Student: The target is a bacterial Pleckstrin homology domain-containing protein.

Target sequence: MGFFDELMGNASEANIEKLEEQLDDILVDYEEIESGFKVLRDLFVFTDRRLLLVDKQGMTGKKVEYHSIPYKSITHFSVETAGSFDLDSELKIWISGSSEPIGKLFKKNSPIEDVQKTLASHVL

Starting nanobody sequence: QVQLQESGGGLVQPGGSLRLSCAASGFTFSSRIMSWVRQAPEKGLEWVSTIRQSGKKIYYKDSVKGRFTVSRDNAKNTLYLQMNSLKPEDAAQYYCARPKRGKDPENPGNLDLRGQGTQVTVSS

Structure prediction before any mutation:
């Protein structure tokens, strides 16, 4: 119930309004949110400076991690589409200095194409 | 249609006060950082202040700090500028403006929307 539950799926200006309100203490200077996507327990927030991953953590999900990933630190990413027997797709993001990717699952009808295109527009 | 409309300008004595208002329409006002800029005769456009979407963080030109206060009412799509302790050098056409995303709003060239302005005159 709370921060995540109030946010919508694909980014919209109404969704951005809620994101700006909720993330005001995290955003710096004139940083402005361009889009946001809710994916399972995660929120992908693309600003003009970084990808901000907002993730519920721990066994209860009560802790929230704000993972700041400068676009320049992203070395590559991949999208694995759902197969005949799988309903989920997976986005993997590799960042400089880490051997393991950040993996995020997308359910059917999730905005993986919009997220991937948005990520590509900032990284490539 | 996207529009910004300023009001509240006028003639005031040095040391006096004025309150400017700006009505926004045609876009989601609450999702955008907003600025006040001004232009004195025979001078270029000058940044005065920028306020973040929530209204909690406000940035001011050094020469107006402590005298000017910016606020916003997102429910009314209205931006305000309270000017106290006015000086002759504050006399200018004042504009409500929307900065370009991803650009430094302290550079007045980085505006994507500006109203027609309202005149502030400070008598000697």
């Amino acid at each position: 119930m709370g921060f995540f539950d109030e946010l919508m799926g694909n980014a919209s200006e109404a969704n951005i309004e809620k994101l700006e309100e909720q993330l005001d203490d995290i955003l710096v200077d004139y940083e402005e949110i361009e889009s946001g996507f809710k994916v399972l327990r995660d929120l992908f927030v693309f600003t003009d400076r970084r990808l901000l991953l907002v993730d519920k953590q721990g066994m209860t999900g009560k802790k929230v991690e704000y993972h700041s990933i400068p676009y320049k630190s992203i070395t590559h990413f991949s999208v694995e589409t759902a197969g005949s027997f799988d309903l989920d797709s997976e986005l993997k993001i590799w960042i400089s200095g880490s051997s393991e990717p950040i993996g995020k699952l997308f359910k059917k009808n999730s905005p993986i194409e919009d997220v991937q295109k948005t990520l590509a527009s900032h990284v490539l | 249609q996207v529009q910004l409309q300023e009001s509240g300008g006028g003639l005031v004595q040095p040391g006096g006060s004025l309150r400017l208002s700006c009505a926004a329409s045609g876009f989601t006002f609450s999702s955008r950082i907003m600025s006040w800029v001004r232009q004195a005769p025979e001078k270029g456009l000058e940044w005065v202040s920028t306020i973040r979407q929530s209204g909690k963080k406000i940035y001011y030109k050094d020469s107006v700090k402590g005298r000017f206060t910016v606020s916003r009412d997102n429910a009314k799509n209205t931006l305000y500028l309270q000017m106290n302790s006015l000086k002759p050098e504050d006399a200018a056409q004042y504009y409500c403006a929307r900065p370009k995303r991803g650009k430094d709003p302290e550079n007045p060239g980085n505006l994507d929307l500006r109203g027609q302005g309202t005149q502030v005159t400070v008598s000697s």

Tutor: Every structure and every effect on binding here is computed rather than measured, reflecting how a structure prediction model judges the interface.

Student: The first round changes binder Arg52 to Leu, in CDR2. What happens?

Tutor: The variant ranks worse, so the start remains the working design. Arg52 forms salt bridges with target Glu20 and Asp24 and hydrogen bonds to the target backbone at Asp29 and Glu31. Leucine can do neither, which probably explains the loss. It rests against target Tyr30 and Glu32, and the pose shifts.

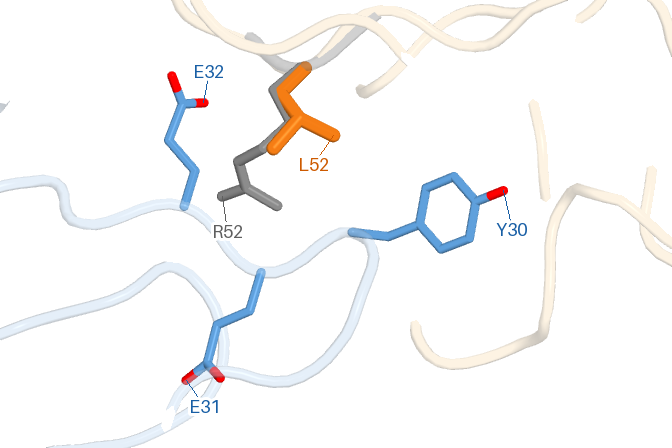
Arg52 to Leu, with the old binder overlaid on the new pose, shows the old side chain in gray, the new in orange, and target Tyr30, Glu31 and Glu32 in blue. Throughout, dashed lines are the polar contacts of just the one model drawn; only those that persist from model to model count as bonds in the text.

Student: What about Pro105 to Arg, in the binder's CDR3?

Tutor: Predicted binding is reduced, and proline stays. It lies against target Tyr30, whereas arginine forms a salt bridge with target Asp29. Even on this acidic surface, an added charge pair apparently does not make up for losing a rigid residue against an aromatic ring.

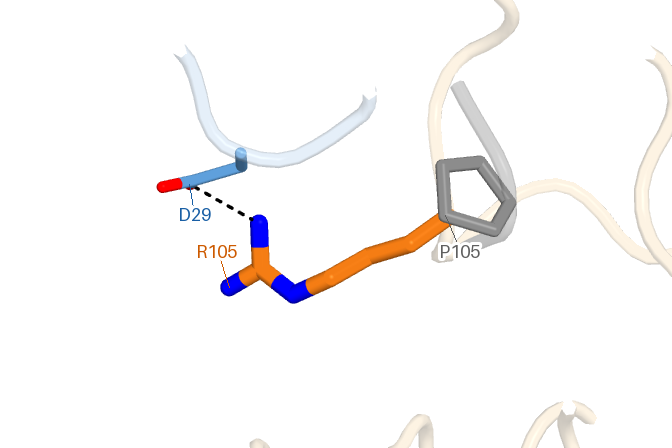
Pro105 to Arg beside target Asp29, with the old binder overlaid on the new pose.

Student: How do Ser30 to Thr and Ile33 to Arg fare together in the binder's CDR1?

Tutor: They rank far worse and are dropped. In the working design, Ser30 touches target Glu17, while binder Ile33 sits against target Tyr30 and Glu32. The variant cannot be placed reliably, so its contacts are unknown, and this round cannot divide the blame.

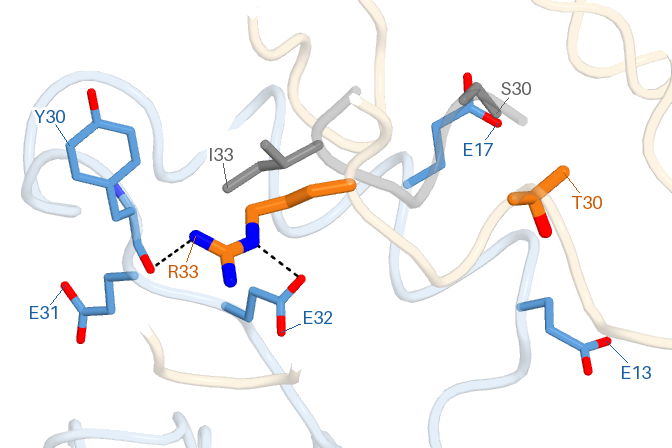
Ser30 to Thr and Ile33 to Arg, with target Glu13, Glu17, Tyr30 and Glu32.

Student: And binder Lys56 to Asn, in CDR2?

Tutor: That is predicted to be harmless, though it brings no gain and is not kept. Lysine only grazes target Asp24, and asparagine is similarly peripheral to target Glu20, Glu21 and Asp24. Neither seems to contribute much.

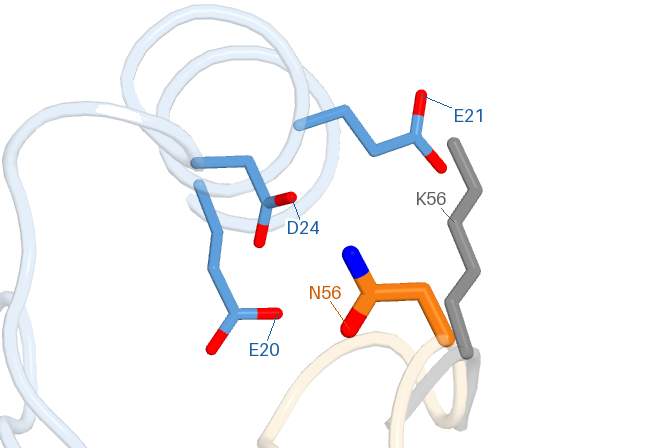
Lys56 to Asn near target Glu20, Glu21 and Asp24, with the old binder overlaid on the new pose.

Student: Suppose the binder takes Ile33 to Met along with Tyr59 to Ala, in CDR2.

Tutor: It is predicted to bind more weakly, so neither is carried forward. Methionine preserves isoleucine's contacts with target Tyr30 and Glu32. Alanine loses the tyrosine's packing against target Asp29 and Tyr30 and its hydrogen bond to the Asp29 backbone. That makes the missing tyrosine the likelier cause, although the substitutions are not separated.

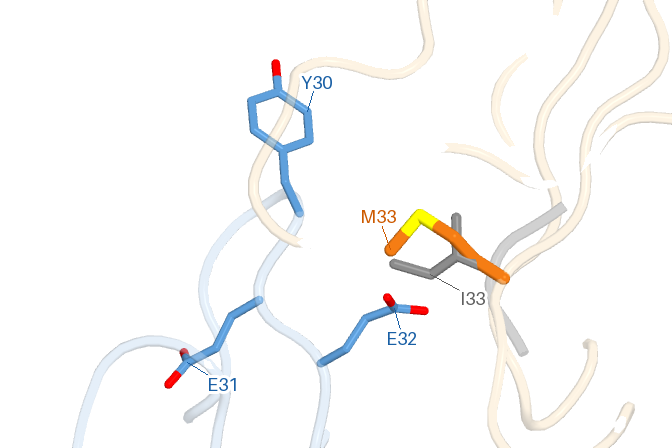
Ile33 to Met beside target Tyr30, Glu31 and Glu32.

Student: What does Gln53 to Arg do in the binder's CDR2?

Tutor: Predicted binding is greatly reduced, and glutamine stays. It hydrogen bonds to target Glu20 and Glu32. Arginine might seem a natural partner for those acids, but no dependable pose emerges. Perhaps it is too long for the space, though there are no contacts to confirm that.

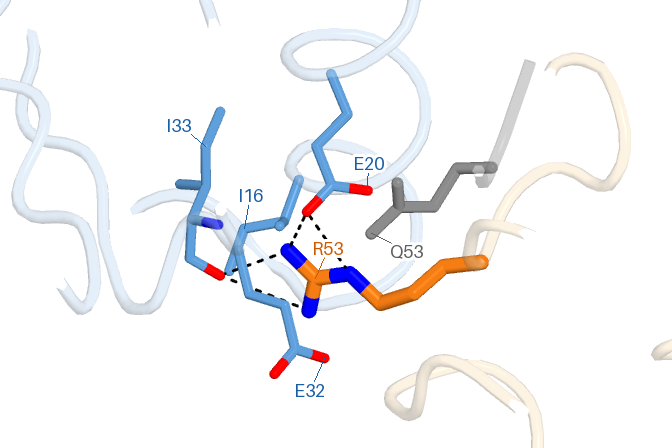
Gln53 to Arg, with target Ile16, Glu20, Glu32 and Ile33.

Student: And Gln53 to His at the same position?

Tutor: It ranks worse, leaving the working design as it is. Histidine still hydrogen bonds to target Glu20 and Glu32, and it adds packing against Glu32, so the contacts do not explain the drop.

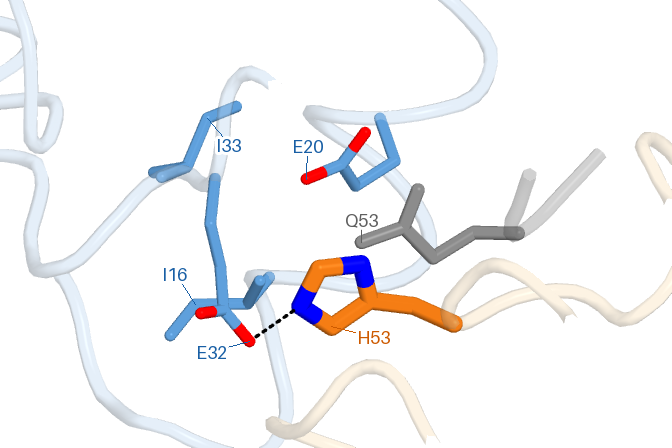
Gln53 to His, with target Ile16, Glu20, Glu32 and Ile33.

Student: How does binder Arg52 to Lys compare?

Tutor: Predicted binding is essentially unchanged, and arginine is retained. Lysine lacks the salt bridges to target Glu20 and Asp24, but lies against Glu20 and keeps the hydrogen bond to the target's Glu31 backbone. Taken with leucine, this suggests the position needs a long, positive hydrogen bond donor more than any particular salt bridge.

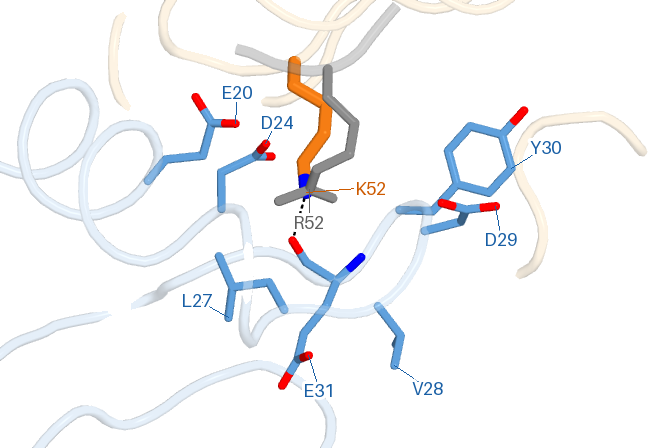
Arg52 to Lys among target Glu20, Asp24, Asp29 and Glu31.

Student: Back in the binder's CDR1, what about Arg32 to Asp?

Tutor: That is predicted to be very harmful and is discarded. Binder Arg32 forms a salt bridge with target Glu32, while the variant has no trustworthy placement. Aspartate would remove that pairing and bring a negative charge toward an acidic surface, a plausible reason for the result.

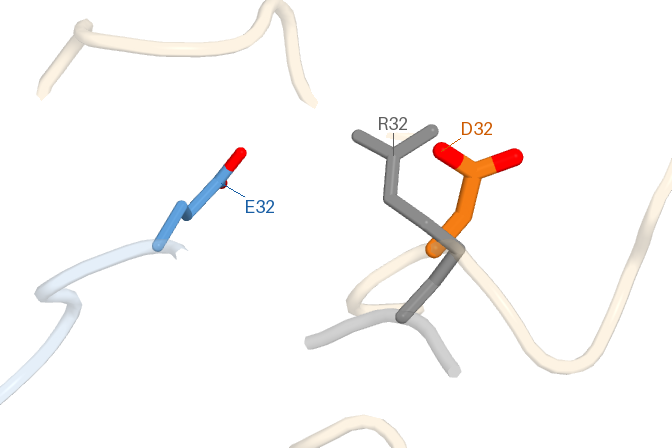
Binder Arg32 to Asp, with target Glu32.

Student: The next round combines binder Lys57 to Arg in CDR2 with Arg101 to Phe in CDR3. How does it rank?

Tutor: It ranks better, and both substitutions enter the working design. Lys57 hydrogen bonds to the backbone of target Asp24, whereas arginine packs against that residue and forms a salt bridge with it. Phe101 gives up a salt bridge to target Glu32 but lies across target Glu32, Glu34 and Asp48, whose carbon atoms can offer a ring some surface. Either change, or both, could supply the gain.

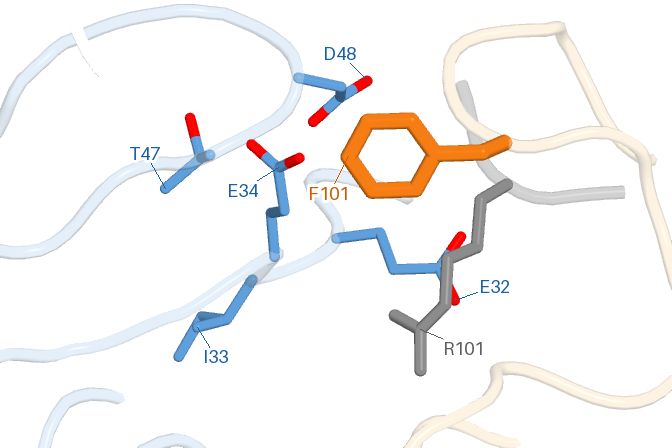
Arg101 to Phe, with target Glu32, Ile33, Glu34 and Asp48.

Student: On that design, what does binder Ile33 to Arg do alone?

Tutor: The variant is predicted to bind more weakly, so it is set aside. Arginine gains a salt bridge with target Glu32 but loses the contact with target Tyr30 and the backbone hydrogen bond to Glu32. Binder Arg32 also loses its own bridge to that glutamate, so the new charge may merely displace an existing partner.

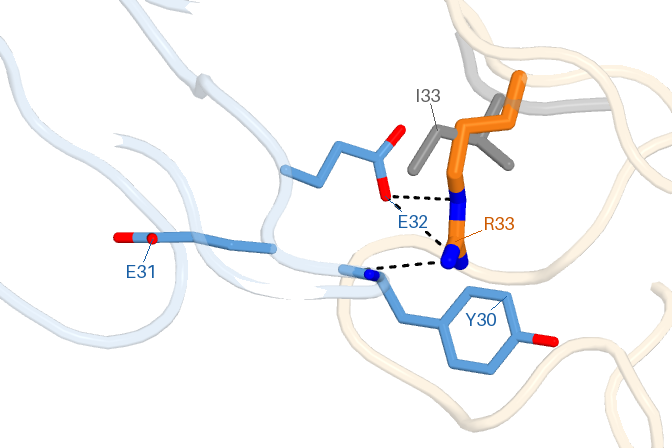
Ile33 to Arg beside target Tyr30, Glu31 and Glu32.

Student: What follows from Ser54 to Lys with Gly55 to Lys, in the binder's CDR2?

Tutor: The pair ranks far worse, and neither is kept. Ser54 hydrogen bonds to target Glu20 and touches target Glu17 and Glu21. Lys54 exchanges the Glu20 bonds for a salt bridge with Glu17, and Lys55 finds no lasting partner where glycine only brushed Glu20. The loop may need small residues here, but the separate effects are unknown.

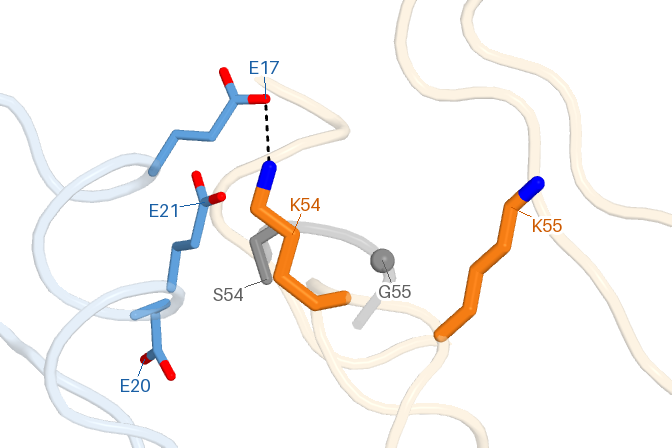
Ser54 to Lys and Gly55 to Lys, with target Glu17, Glu20 and Glu21.

Student: And binder Ile33 to Leu?

Tutor: Predicted binding is improved, and Leu33 joins the working design. Like isoleucine, it packs against target Tyr30 and Glu32 and makes a backbone hydrogen bond to Glu32. Elsewhere some contacts form and others break. Leucine's different branching may fit better, but the contacts alone do not explain the gain.

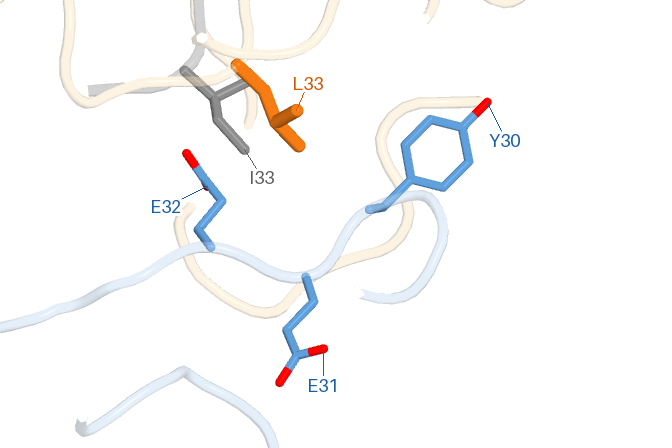
Ile33 to Leu beside target Tyr30, Glu31 and Glu32.

Student: How does the binder do with Leu33 to Asn and Phe101 to Lys?

Tutor: It ranks worse, so leucine and phenylalanine remain. Asparagine hydrogen bonds to the backbone of target Tyr30 instead of packing against that residue. Lysine forms a salt bridge with target Glu34 but loses the ring's contacts with target Glu32, Ile33 and Asp48. Both trade packing for polar bonds, which together seems a poor exchange.

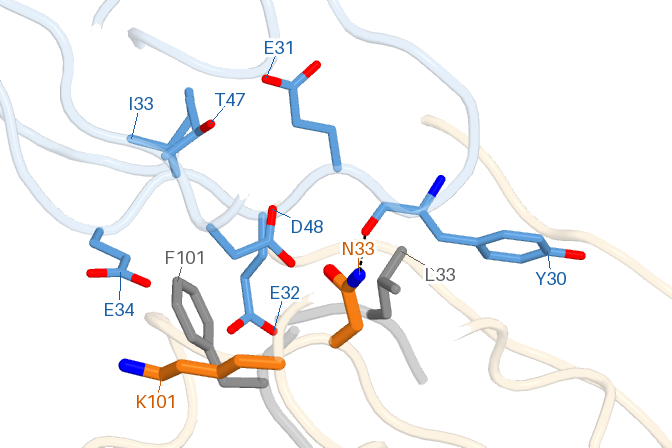
Leu33 to Asn and Phe101 to Lys, with target Tyr30, Glu32, Glu34 and Asp48.

Student: What about binder Arg32 to Tyr together with Arg57 to His?

Tutor: This variant is predicted to bind far more weakly, and both arginines stay. They form salt bridges with target Glu32 and Asp24, respectively, and Arg57 also bonds to the target backbone at Asp24 and Leu27. The variant settles into no reliable pose. Losing both positive charges is a reasonable explanation, without singling out either.

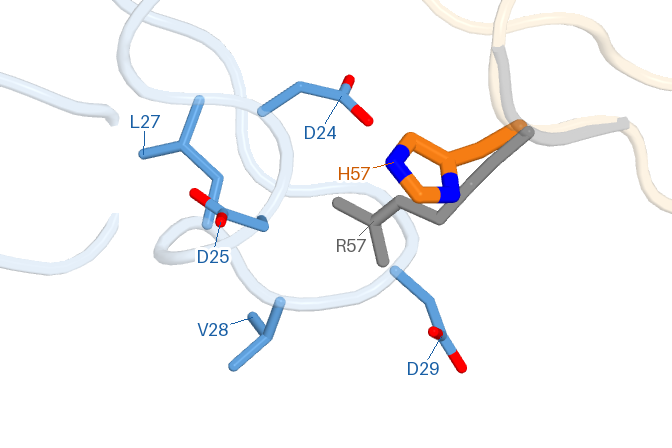
Arg57 to His near target Asp24, Leu27 and Asp29, with the variant overlaid on the earlier design's pose.

Student: And binder Ser31 to Asn, in CDR1, with Arg57 to Lys?

Tutor: Together they are predicted to be harmful, so the working design stands. Asparagine touches target Ile16 just as serine does. Lysine only skims target Asp24 and Asp29, losing arginine's salt bridge and backbone bonds. This points to arginine's reach and multiple donors mattering beyond charge, though Asn31 could contribute.

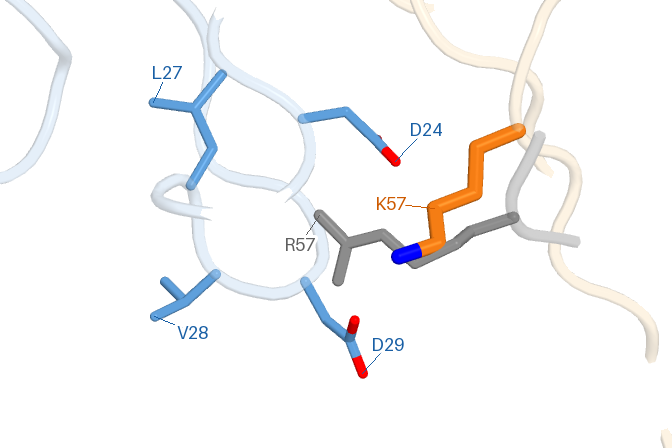
Arg57 to Lys, with target Asp24, Leu27, Val28 and Asp29.

Student: What does Ser30 to Gly do in the binder's CDR1?

Tutor: It is predicted to be helpful and is carried forward. Serine packs against and hydrogen bonds to target Glu17, while glycine hardly reaches it, so the contacts do not account for the improvement. Glycine's backbone freedom may let the loop sit more comfortably.

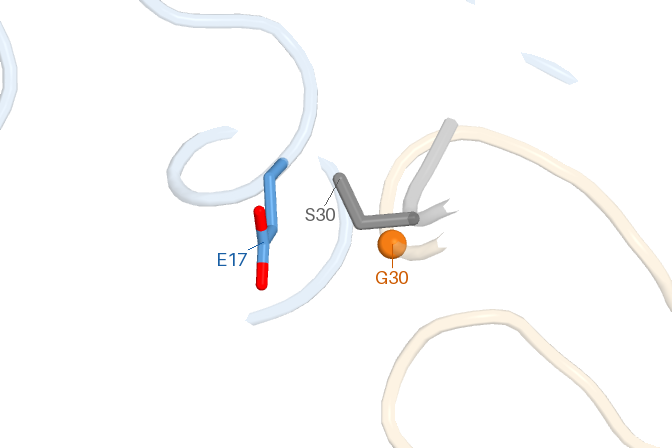
Ser30 to Gly beside target Glu17.

Student: Which design ranks best overall?

Tutor: The one carrying Ser30 to Gly, Ile33 to Leu, Lys57 to Arg and Arg101 to Phe. It ranks far better than the start, and its interface is predicted with confidence.

Final sequence: QVQLQESGGGLVQPGGSLRLSCAASGFTFGSRLMSWVRQAPEKGLEWVSTIRQSGKRIYYKDSVKGRFTVSRDNAKNTLYLQMNSLKPEDAAQYYCARPKFGKDPENPGNLDLRGQGTQVTVSS

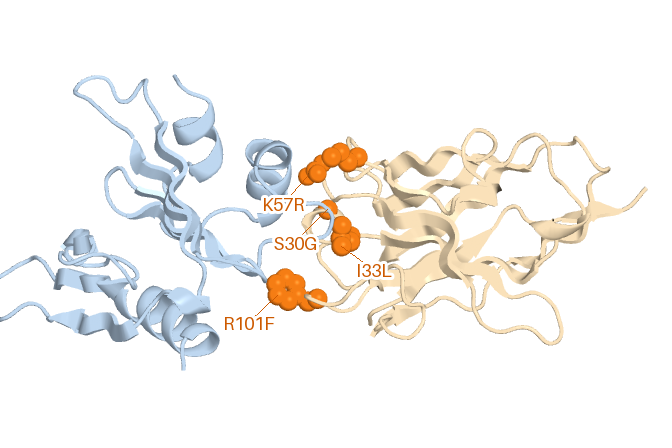
The whole final complex, with the target pale blue, the binder pale orange and the side chains that differ from the start as orange spheres.

Student: So what does this target want from a binder?

Tutor: The predictions favor positive charge at specific places on its acidic face: binder Arg32 against target Glu32, Arg57 against target Asp24, and Arg52 against target Glu20 and Asp24, with lysine tolerated at 52. Arg52 and Arg57 also bond to the backbone of the target's loop. At binder position 53, glutamine is preferred for linking target Glu20 and Glu32.

They also favor packing around target Tyr30, supplied by binder Leu33, Thr50, Tyr59, Pro105 and Glu106, with leucine the best residue tried at 33. In the top design, binder Phe101 covers the target patch around Glu34 and Asp48, while binder positions 30, 54 and 55 are small.

What they disfavor is removing the anchoring positive charges, putting an acid at binder position 32, or adding arginine and lysine simply because the target is acidic. Variants with new salt bridges from binder positions 33, 54, 101 or 105 all rank worse, each having given up existing packing or hydrogen bonds.